# Mutations in a minibinder against a bacterial coiled coil domain-containing protein

The target is a bacterial coiled coil domain-containing protein.

Target sequence: MGPKENMGLKEAYLANREAELKEWDAKILQLEAKAEQAQAQVKIHYYEQLESLRAKQTSVREKLHELKQNSGAAWETLKIGLENAWHDLKGGLTSAAAKFK

Starting binder sequence: SETAAELARRFFRRYGLLDGDGDDADDDDREVARQAIEIMERLERGEISPDQAITLLFRAQRPFFERNAGNPRKRKRARLAARDLMLEYLRRNQ

Structure prediction before any mutation:
């Protein structure tokens, strides 16, 4: 596969990840709304979970931005880091969605 | 005894966001601590409920968390300071 074909695949990968990140942003906002309605001790617990999720979200966003600025061998290494951060965020979202009522 | 604002100052100092010896906190740390103290002053004066104080404390930290995205230790210190402050406040006022 030539360099120009790799560029097209990289752009498609990035676009898909950006779209998924927007969906996850919306889910986090929904969880925040639930936390705002919770009673004090439950609210503290939910805000702890939300801040953990927002930290993972920020890490994913930063790694995605860095991946967009790179190519070649650096791209492949940065992509692995993004994939790891992505799976961490997804796991956290799943856990939080199960806990928030 | 210890006011809600004094409690806030103690916890934020404990976690290094407010100068105990004068040199450990940066300006960003001191500002988020100042906001927490102000919120707890409002709580002490009866202007807001404990529910409202918790929401305000964690909302006030969001810009700090975003500015310090690359510094997990700073974020953890601020998060724990706010969490432990409110848990202790709620424990005392049960």
């Amino acid at each position: 596969m030539g360099p120009k074909e790799n560029m097209g695949l990289k752009e498609a990968y990035l676009a898909n990840r950006e779209a998924e990140l927007k969906e996850w942003d919306a889910k986090i906002l929904q969880l925040e709304a639930k936390a705002e309605q919770a009673q004090a001790q439950v609210k503290i617990h939910y805000y702890e979970q939300l801040e953990s999720l927002r930290a993972k979200q920020t890490s994913v966003r930063e790694k995605l931005h860095e991946l967009k600025q790179n190519s070649g061998a650096a791209w492949e290494t940065l992509k692995i880091g993004l994939e790891n951060a992505w799976h961490d965020l997804k796991g956290g979202l799943t856990s939080a969605a199960a806990k928030f009522k | 005894s210890e006011t809600a604002a004094e409690l806030a100052r103690r916890f934020f100092r404990r976690y290094g966001l407010l100068d105990g010896d004068g040199d450990d906190a940066d300006d960003d740390d001191r500002e988020v601590a100042r906001q927490a103290i102000e919120i707890m002053e409002r709580l002490e004066r009866g202007e807001i409920s404990p529910d409202q104080a918790i929401t305000l404390l964690f909302r006030a930290q969001r810009p700090f968390f975003e500015r310090n995205a690359g510094n997990p230790r700073k974020r953890k210190r601020a998060r724990l300071a706010a969490r432990d402050l409110m848990l202790e406040y709620l424990r005392r006022n049960q």

All structures and effects on binding described here are computed predictions, not laboratory measurements.

## F to S at position 65

In the starting design, the first incumbent, F65 of helix 3 rests against target E51. Carrying serine here, the binder is probably weaker. S65 makes no lasting target contact, and binder R79 loses its salt bridge to target E48. The small side chain seems to give up packing without adequate compensation in this background.

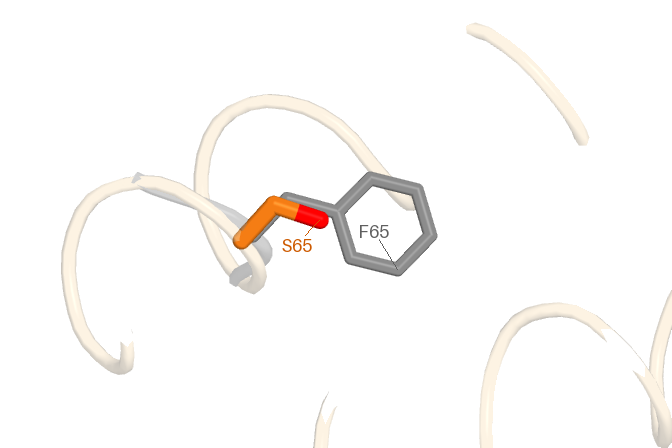
F to S at position 65, with the old binder overlaid on the new pose, the old side chain gray and the new orange; target residues, otherwise blue, are too distant to draw. Dashes in these pictures mark polar contacts in a single prediction; the text follows the consensus of the predictions, so the two can differ.

## F to L at position 58

Binder F58, in helix 3, lies against target Y47. After mutation to leucine, the binder is predicted to lose affinity relative to the incumbent. L58 touches target K43 and Y47, but binder D51 loses target A40 and binder I54 loses target Y47. An aromatic ring may seat the helix better.

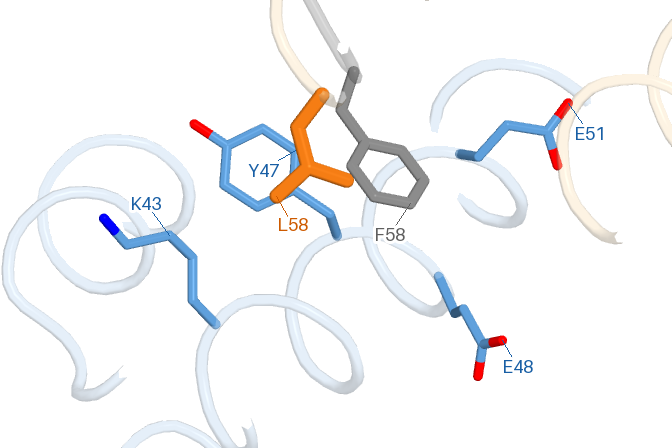
F to L at position 58, with target K43, Y47, E48 and E51.

## T to W at position 55

Binder T55, in helix 3, hydrogen-bonds to target K43. Following mutation to tryptophan, the modelled complex shows greatly impaired binding. No reliable pose emerges, possibly because the indole is too bulky for this site.

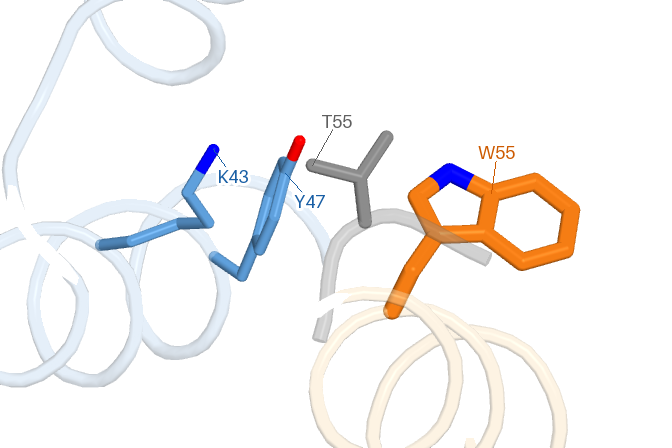
T to W at position 55, with target K43 and Y47.

## D to N at position 51, R to K at position 75, L to Q at position 90

Binder D51, in helix 3, hydrogen-bonds to the target A40 backbone and, through its own backbone, to target K43. In helix 4, R75 grazes target A55 and L90 contacts target A40. Carrying all three mutations, the binder probably binds about as well as the incumbent, which is retained. N51 bonds to target K43 and the A38 backbone, perhaps an even exchange, while K75 and Q90 make little or no contact.

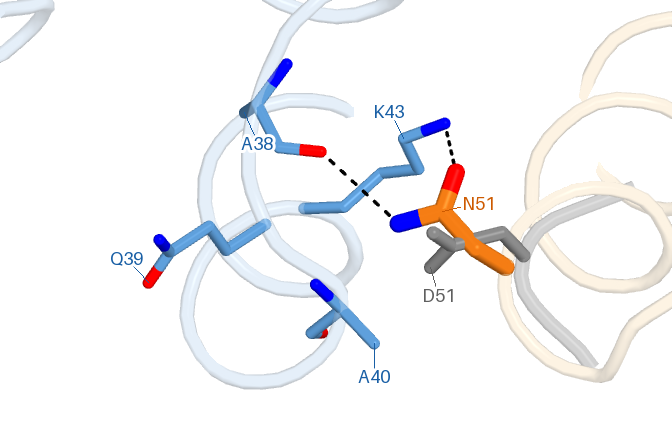
D to N at position 51, with target A38, Q39, A40 and K43.

## D to I at position 51

Besides its hydrogen bonds, binder D51 packs against target A40. After mutation to isoleucine, the binder is expected to lose affinity. The pose shifts: I51 meets target Y47, and binder I54 leaves target A40, K43 and Y47. A polar side chain here may help keep the helix in register.

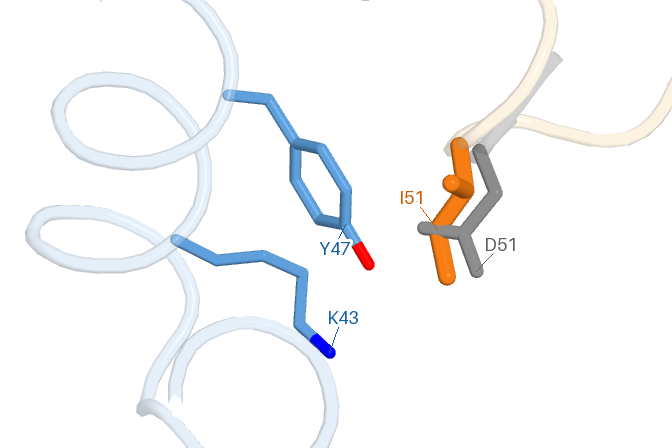
D to I at position 51, with target K43 and Y47 and the old binder overlaid on the new pose.

## F to Y at position 58

This mutation adds a hydroxyl to binder F58, the ring against target Y47. Following it, the complex shows improved predicted binding, and the candidate becomes the incumbent. Y58 keeps target Y47, adds packing on L50 and hydrogen-bonds to E32. Tyrosine likely suits the site by preserving aromatic packing while offering a donor to the carboxylate.

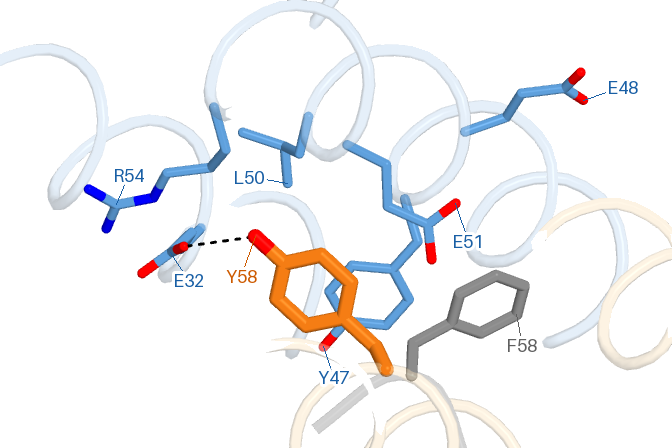
F to Y at position 58, with target residues including E32, Y47 and L50.

## F to S at position 65, L to H at position 87

Binder F65 contacts target E51, while L87, in helix 4, contacts target I44. Carrying both mutations, the binder is probably stronger, and it becomes the incumbent. H87 stays on target I44, and S65 has no steady partner. Binder Y58 and Q61 gain hydrogen bonds to target E48 and E51, respectively, which may outweigh some lost packing. S65 alone is unfavorable in the starting design, so the difference could reflect H87, the Y58 background or both.

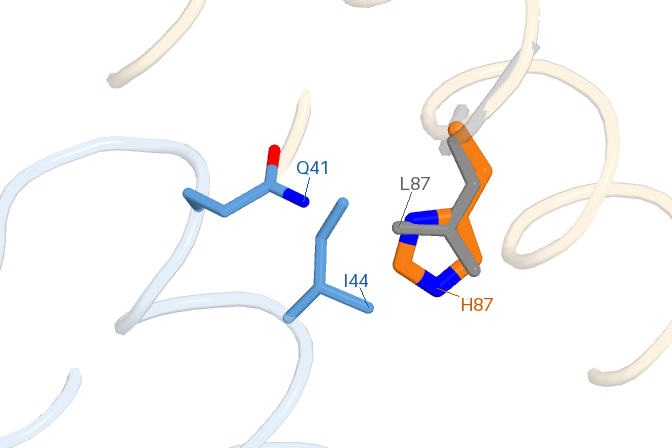
L to H at position 87, with target Q41 and I44.

## P to A at position 50, T to I at position 55, E to Q at position 66

In binder helix 3, P50 brushes target A40, T55 now hydrogen-bonds to target K43 and Y47, and E66 has no steady partner. After these mutations, the binder is predicted to show a large loss in affinity. Of the new residues, only I55 touches the target, at Y47. The missing threonine hydrogen bonds and the release of target A40 by binder D51 may contribute.

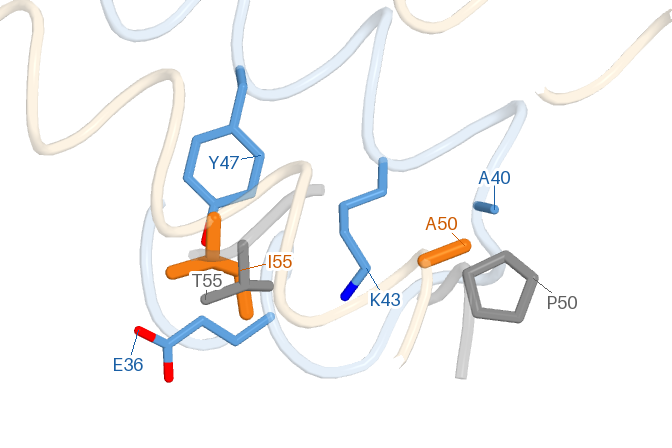
T to I at position 55 and P to A at position 50, with target E36, A40, K43 and Y47.

## T to I at position 55

This candidate changes only binder T55, the partner of target K43 and Y47. Following the mutation, the complex shows impaired predicted binding. I55 packs against target Y47 but has no hydroxyl for hydrogen bonding, and binder D51 again leaves target A40. The milder loss suggests that A50, Q66 or both add to the preceding candidate's penalty.

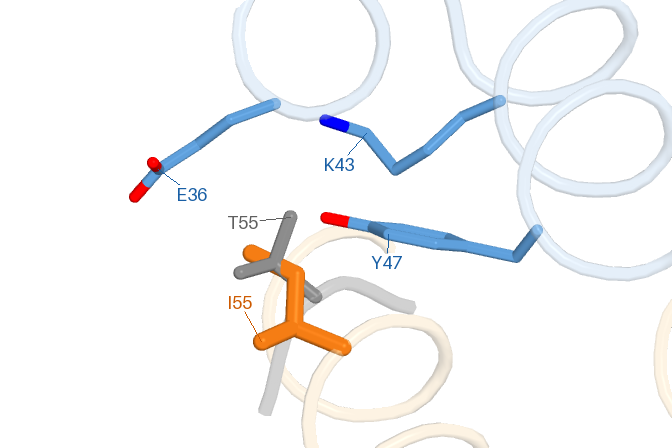
T to I at position 55, with target E36, K43 and Y47.

## V to L at position 32, Q to A at position 61

Binder V32, in helix 2, has no persistent target contact, whereas Q61, in helix 3, hydrogen-bonds to target E51. Carrying both mutations, the binder is probably weaker than the incumbent. Neither new residue engages the target, binder R62 loses a salt bridge to target E51, and binder Y58 loses its bond to target E48. Disruption of this polar network is a plausible cause, although an effect of L32 cannot be excluded.

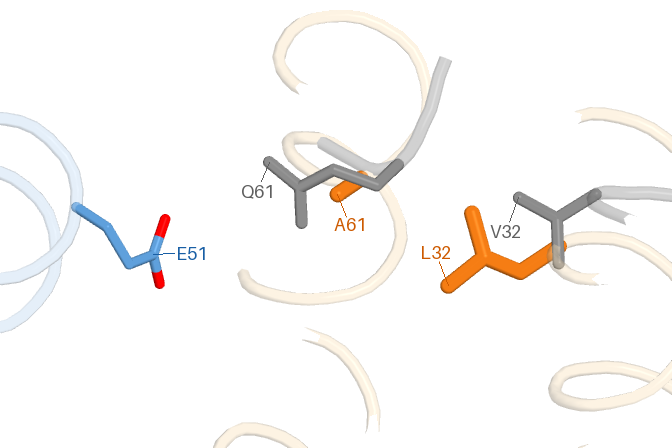
Q to A at position 61 and V to L at position 32, with target E51.

## E to D at position 31

Binder E31, in helix 2, makes no sustained target contact. After mutation to aspartate, the binder is expected to roughly match the incumbent in affinity, and the change is not kept. D31 also lacks a target partner and preserves the charge, which likely explains the parity.

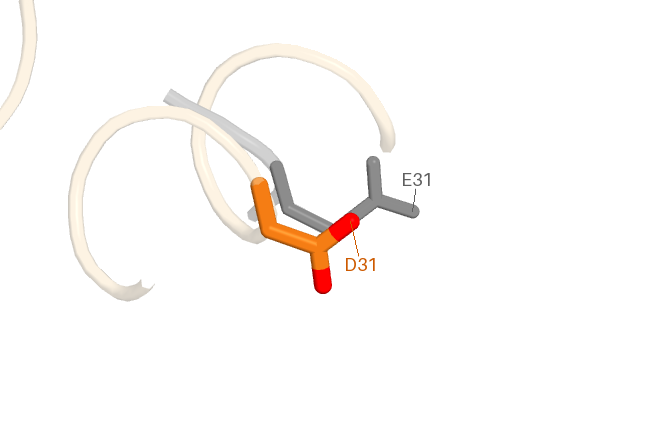
E to D at position 31, with no target residue near enough to draw.

## Q to E at position 52, T to I at position 55, R to A at position 79

Binder Q52 grazes target K43, and T55 bonds to target K43 and Y47. In helix 4, R79 contacts target E51 and forms a salt bridge with target E48. Following the three mutations, the modelled complex shows improved binding, making this candidate the incumbent.

I55 now packs against target E36, K43 and Y47, A79 touches target E51, and E52 has no steady partner. Binder Y58 regains target E32 and L50. Because I55 alone is unfavorable, its companions may let the helices settle to accommodate it, but no single mutation can be credited.

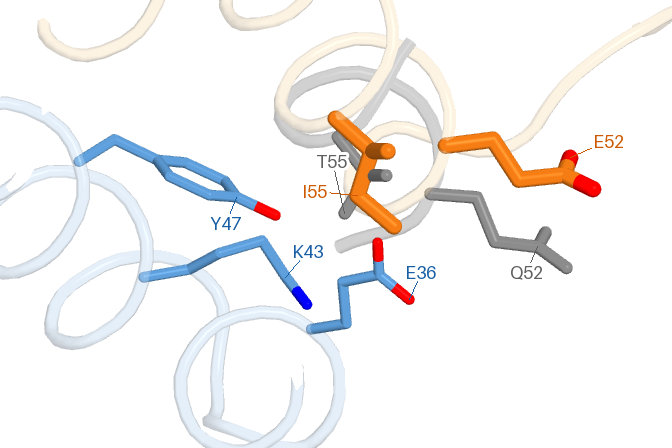
T to I at position 55 and Q to E at position 52, with target E36, K43 and Y47.

## I to Y at position 54

Binder I54, in helix 3, nestles among target A40, K43, I44 and Y47. Carrying tyrosine here, the binder is probably far weaker than the incumbent. It cannot be placed with confidence, suggesting that the long phenolic side chain overfills a snug, largely nonpolar site.

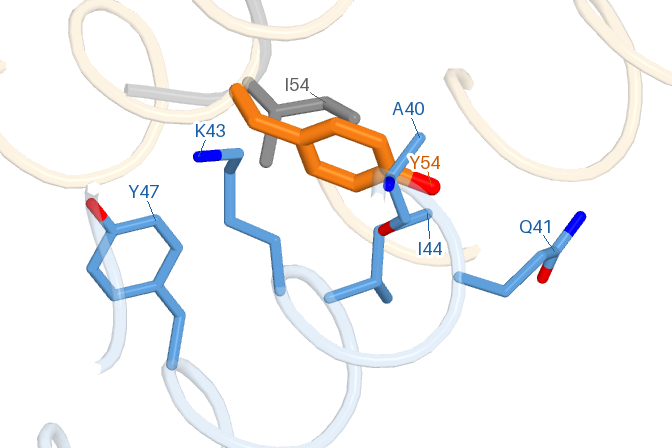
I to Y at position 54, overlaid on the earlier pose, with target A40, Q41, K43, I44 and Y47.

## S to F at position 65, K to R at position 76

Binder S65 now hydrogen-bonds to target E51, which K76 of helix 4 lightly touches. After both mutations, the binder is predicted to lose much of its affinity. F65 contacts target E51 without the hydrogen bond, and R76 has no steady partner. Binder A69 and A79 lose target A55 and E51, respectively. The ring may no longer fit the remodelled interface, though its effect is not isolated.

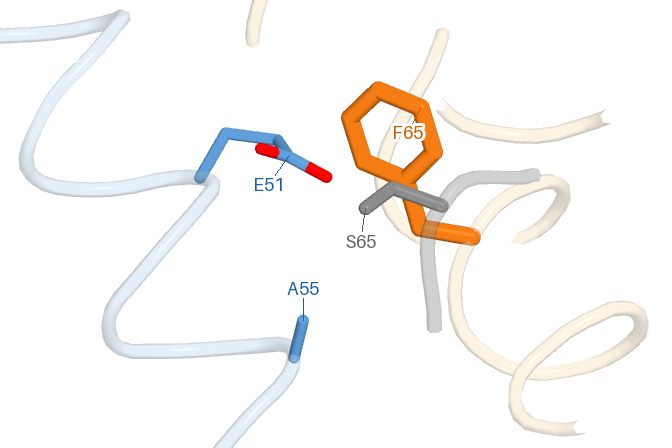
S to F at position 65, with target E51 and A55.

## R to H at position 75, L to S at position 90

Binder R75 now forms a salt bridge with target E51 and rests on target A55, while L90 skims target A40, Q41 and I44. Following both mutations, predicted binding is severely impaired. The pose is too uncertain to assign contacts. Shorter, mostly neutral histidine could forfeit the salt bridge, and serine could destabilize helix 4.

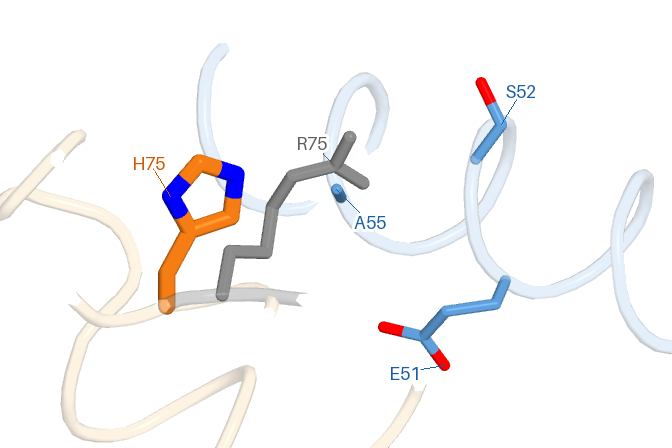
R to H at position 75, with target E51, S52 and A55.

## E to P at position 66

Binder E66, late in helix 3, now lies against target R54. Carrying proline here, the binder is probably much weaker than the incumbent. No dependable pose is found. Proline lacks a backbone amide hydrogen and may distort the end of the helix.

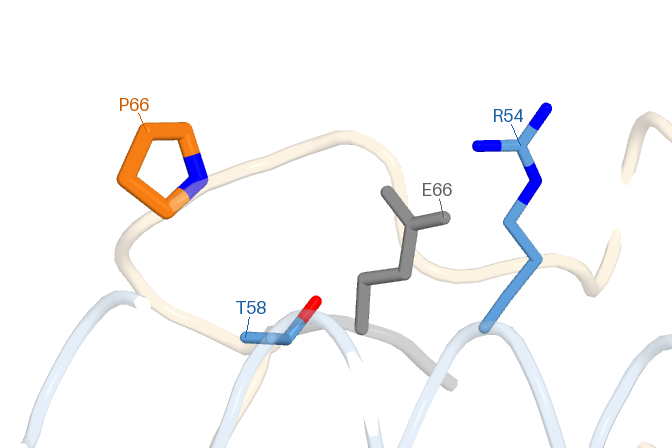
E to P at position 66, overlaid on the earlier pose, with target R54 and T58.

## I to T at position 55, Y to M at position 58, A to R at position 69

Binder I55 contacts target E36, K43 and Y47; Y58 engages target E32, Y47 and L50; and loop residue A69 meets target A55 and T58. After these mutations, a large loss in affinity is expected. The binder's placement is uncertain. Removal of the phenolic ring and crowding by arginine are possible causes, but the three effects cannot be separated.

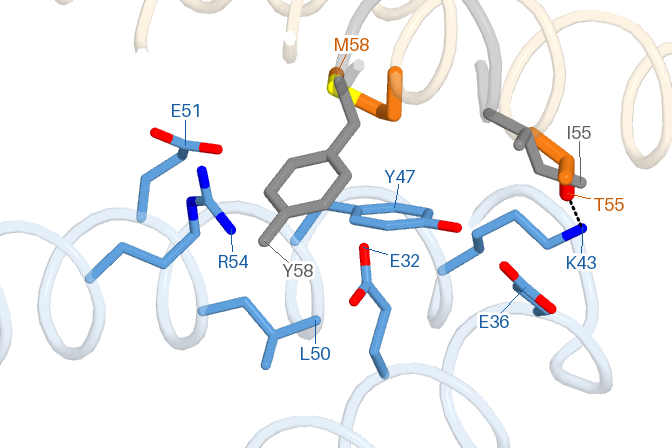
Y to M at position 58 and I to T at position 55, with target residues including E32, E36, K43, Y47 and L50.

## D to E at position 51, Y to F at position 58

Binder D51 now packs against target K43, and Y58 hydrogen-bonds to target E32. Following both mutations, the modelled complex shows impaired binding. Binder E51 touches target A40 and K43, while F58 keeps target Y47 but loses E32 and L50. This fits the earlier benefit of the hydroxyl, although the longer acid may also matter.

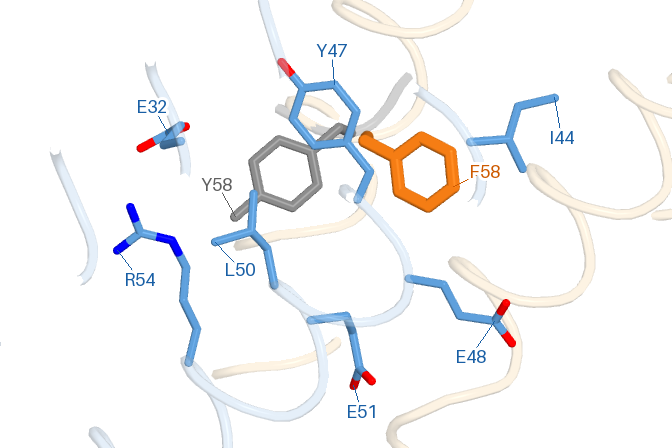
Y to F at position 58, with target residues including E32, Y47 and L50.

## The final design and what the predictions favor

The best design is the last incumbent, predicted to bind far better than the start, with a confidently modelled interface. It carries Q to E at position 52, T to I at 55, F to Y at 58, F to S at 65, R to A at 79 and L to H at 87.

Final binder sequence: SETAAELARRFFRRYGLLDGDGDDADDDDREVARQAIEIMERLERGEISPDEAIILLYRAQRPFSERNAGNPRKRKRAALAARDLMHEYLRRNQ

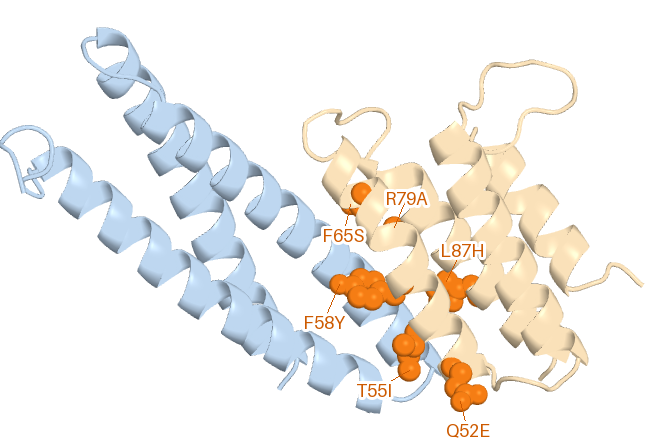
The final complex, with the target pale blue, the binder pale orange and side chains that differ from the start as orange spheres.

The predictions favor a nonpolar center on binder helices 3 and 4. Binder I54 sits among target A40, K43, I44 and Y47, while binder R83, M86 and H87 cover target I44. Tyrosine at binder position 58 is the best-supported improvement, combining ring packing with a hydrogen bond to target E32.

Around this center, they favor polar partners for the target's glutamates. Binder R59, R62, R75 and R83 pair with target E36, E32, E51 and E48, respectively, though none is tested alone. Binder position 51 appears to prefer a short polar side chain. Other binder choices depend on context: I55 is favored together with E52 and A79, and S65 with Y58 and H87.

The predictions disfavor bulky aromatics at binder positions 54 and 55, isoleucine at 51, loss of the ring at 58 and proline at 66. Less directly, combined mutations argue for keeping binder Q61, R75 and a small residue at position 69.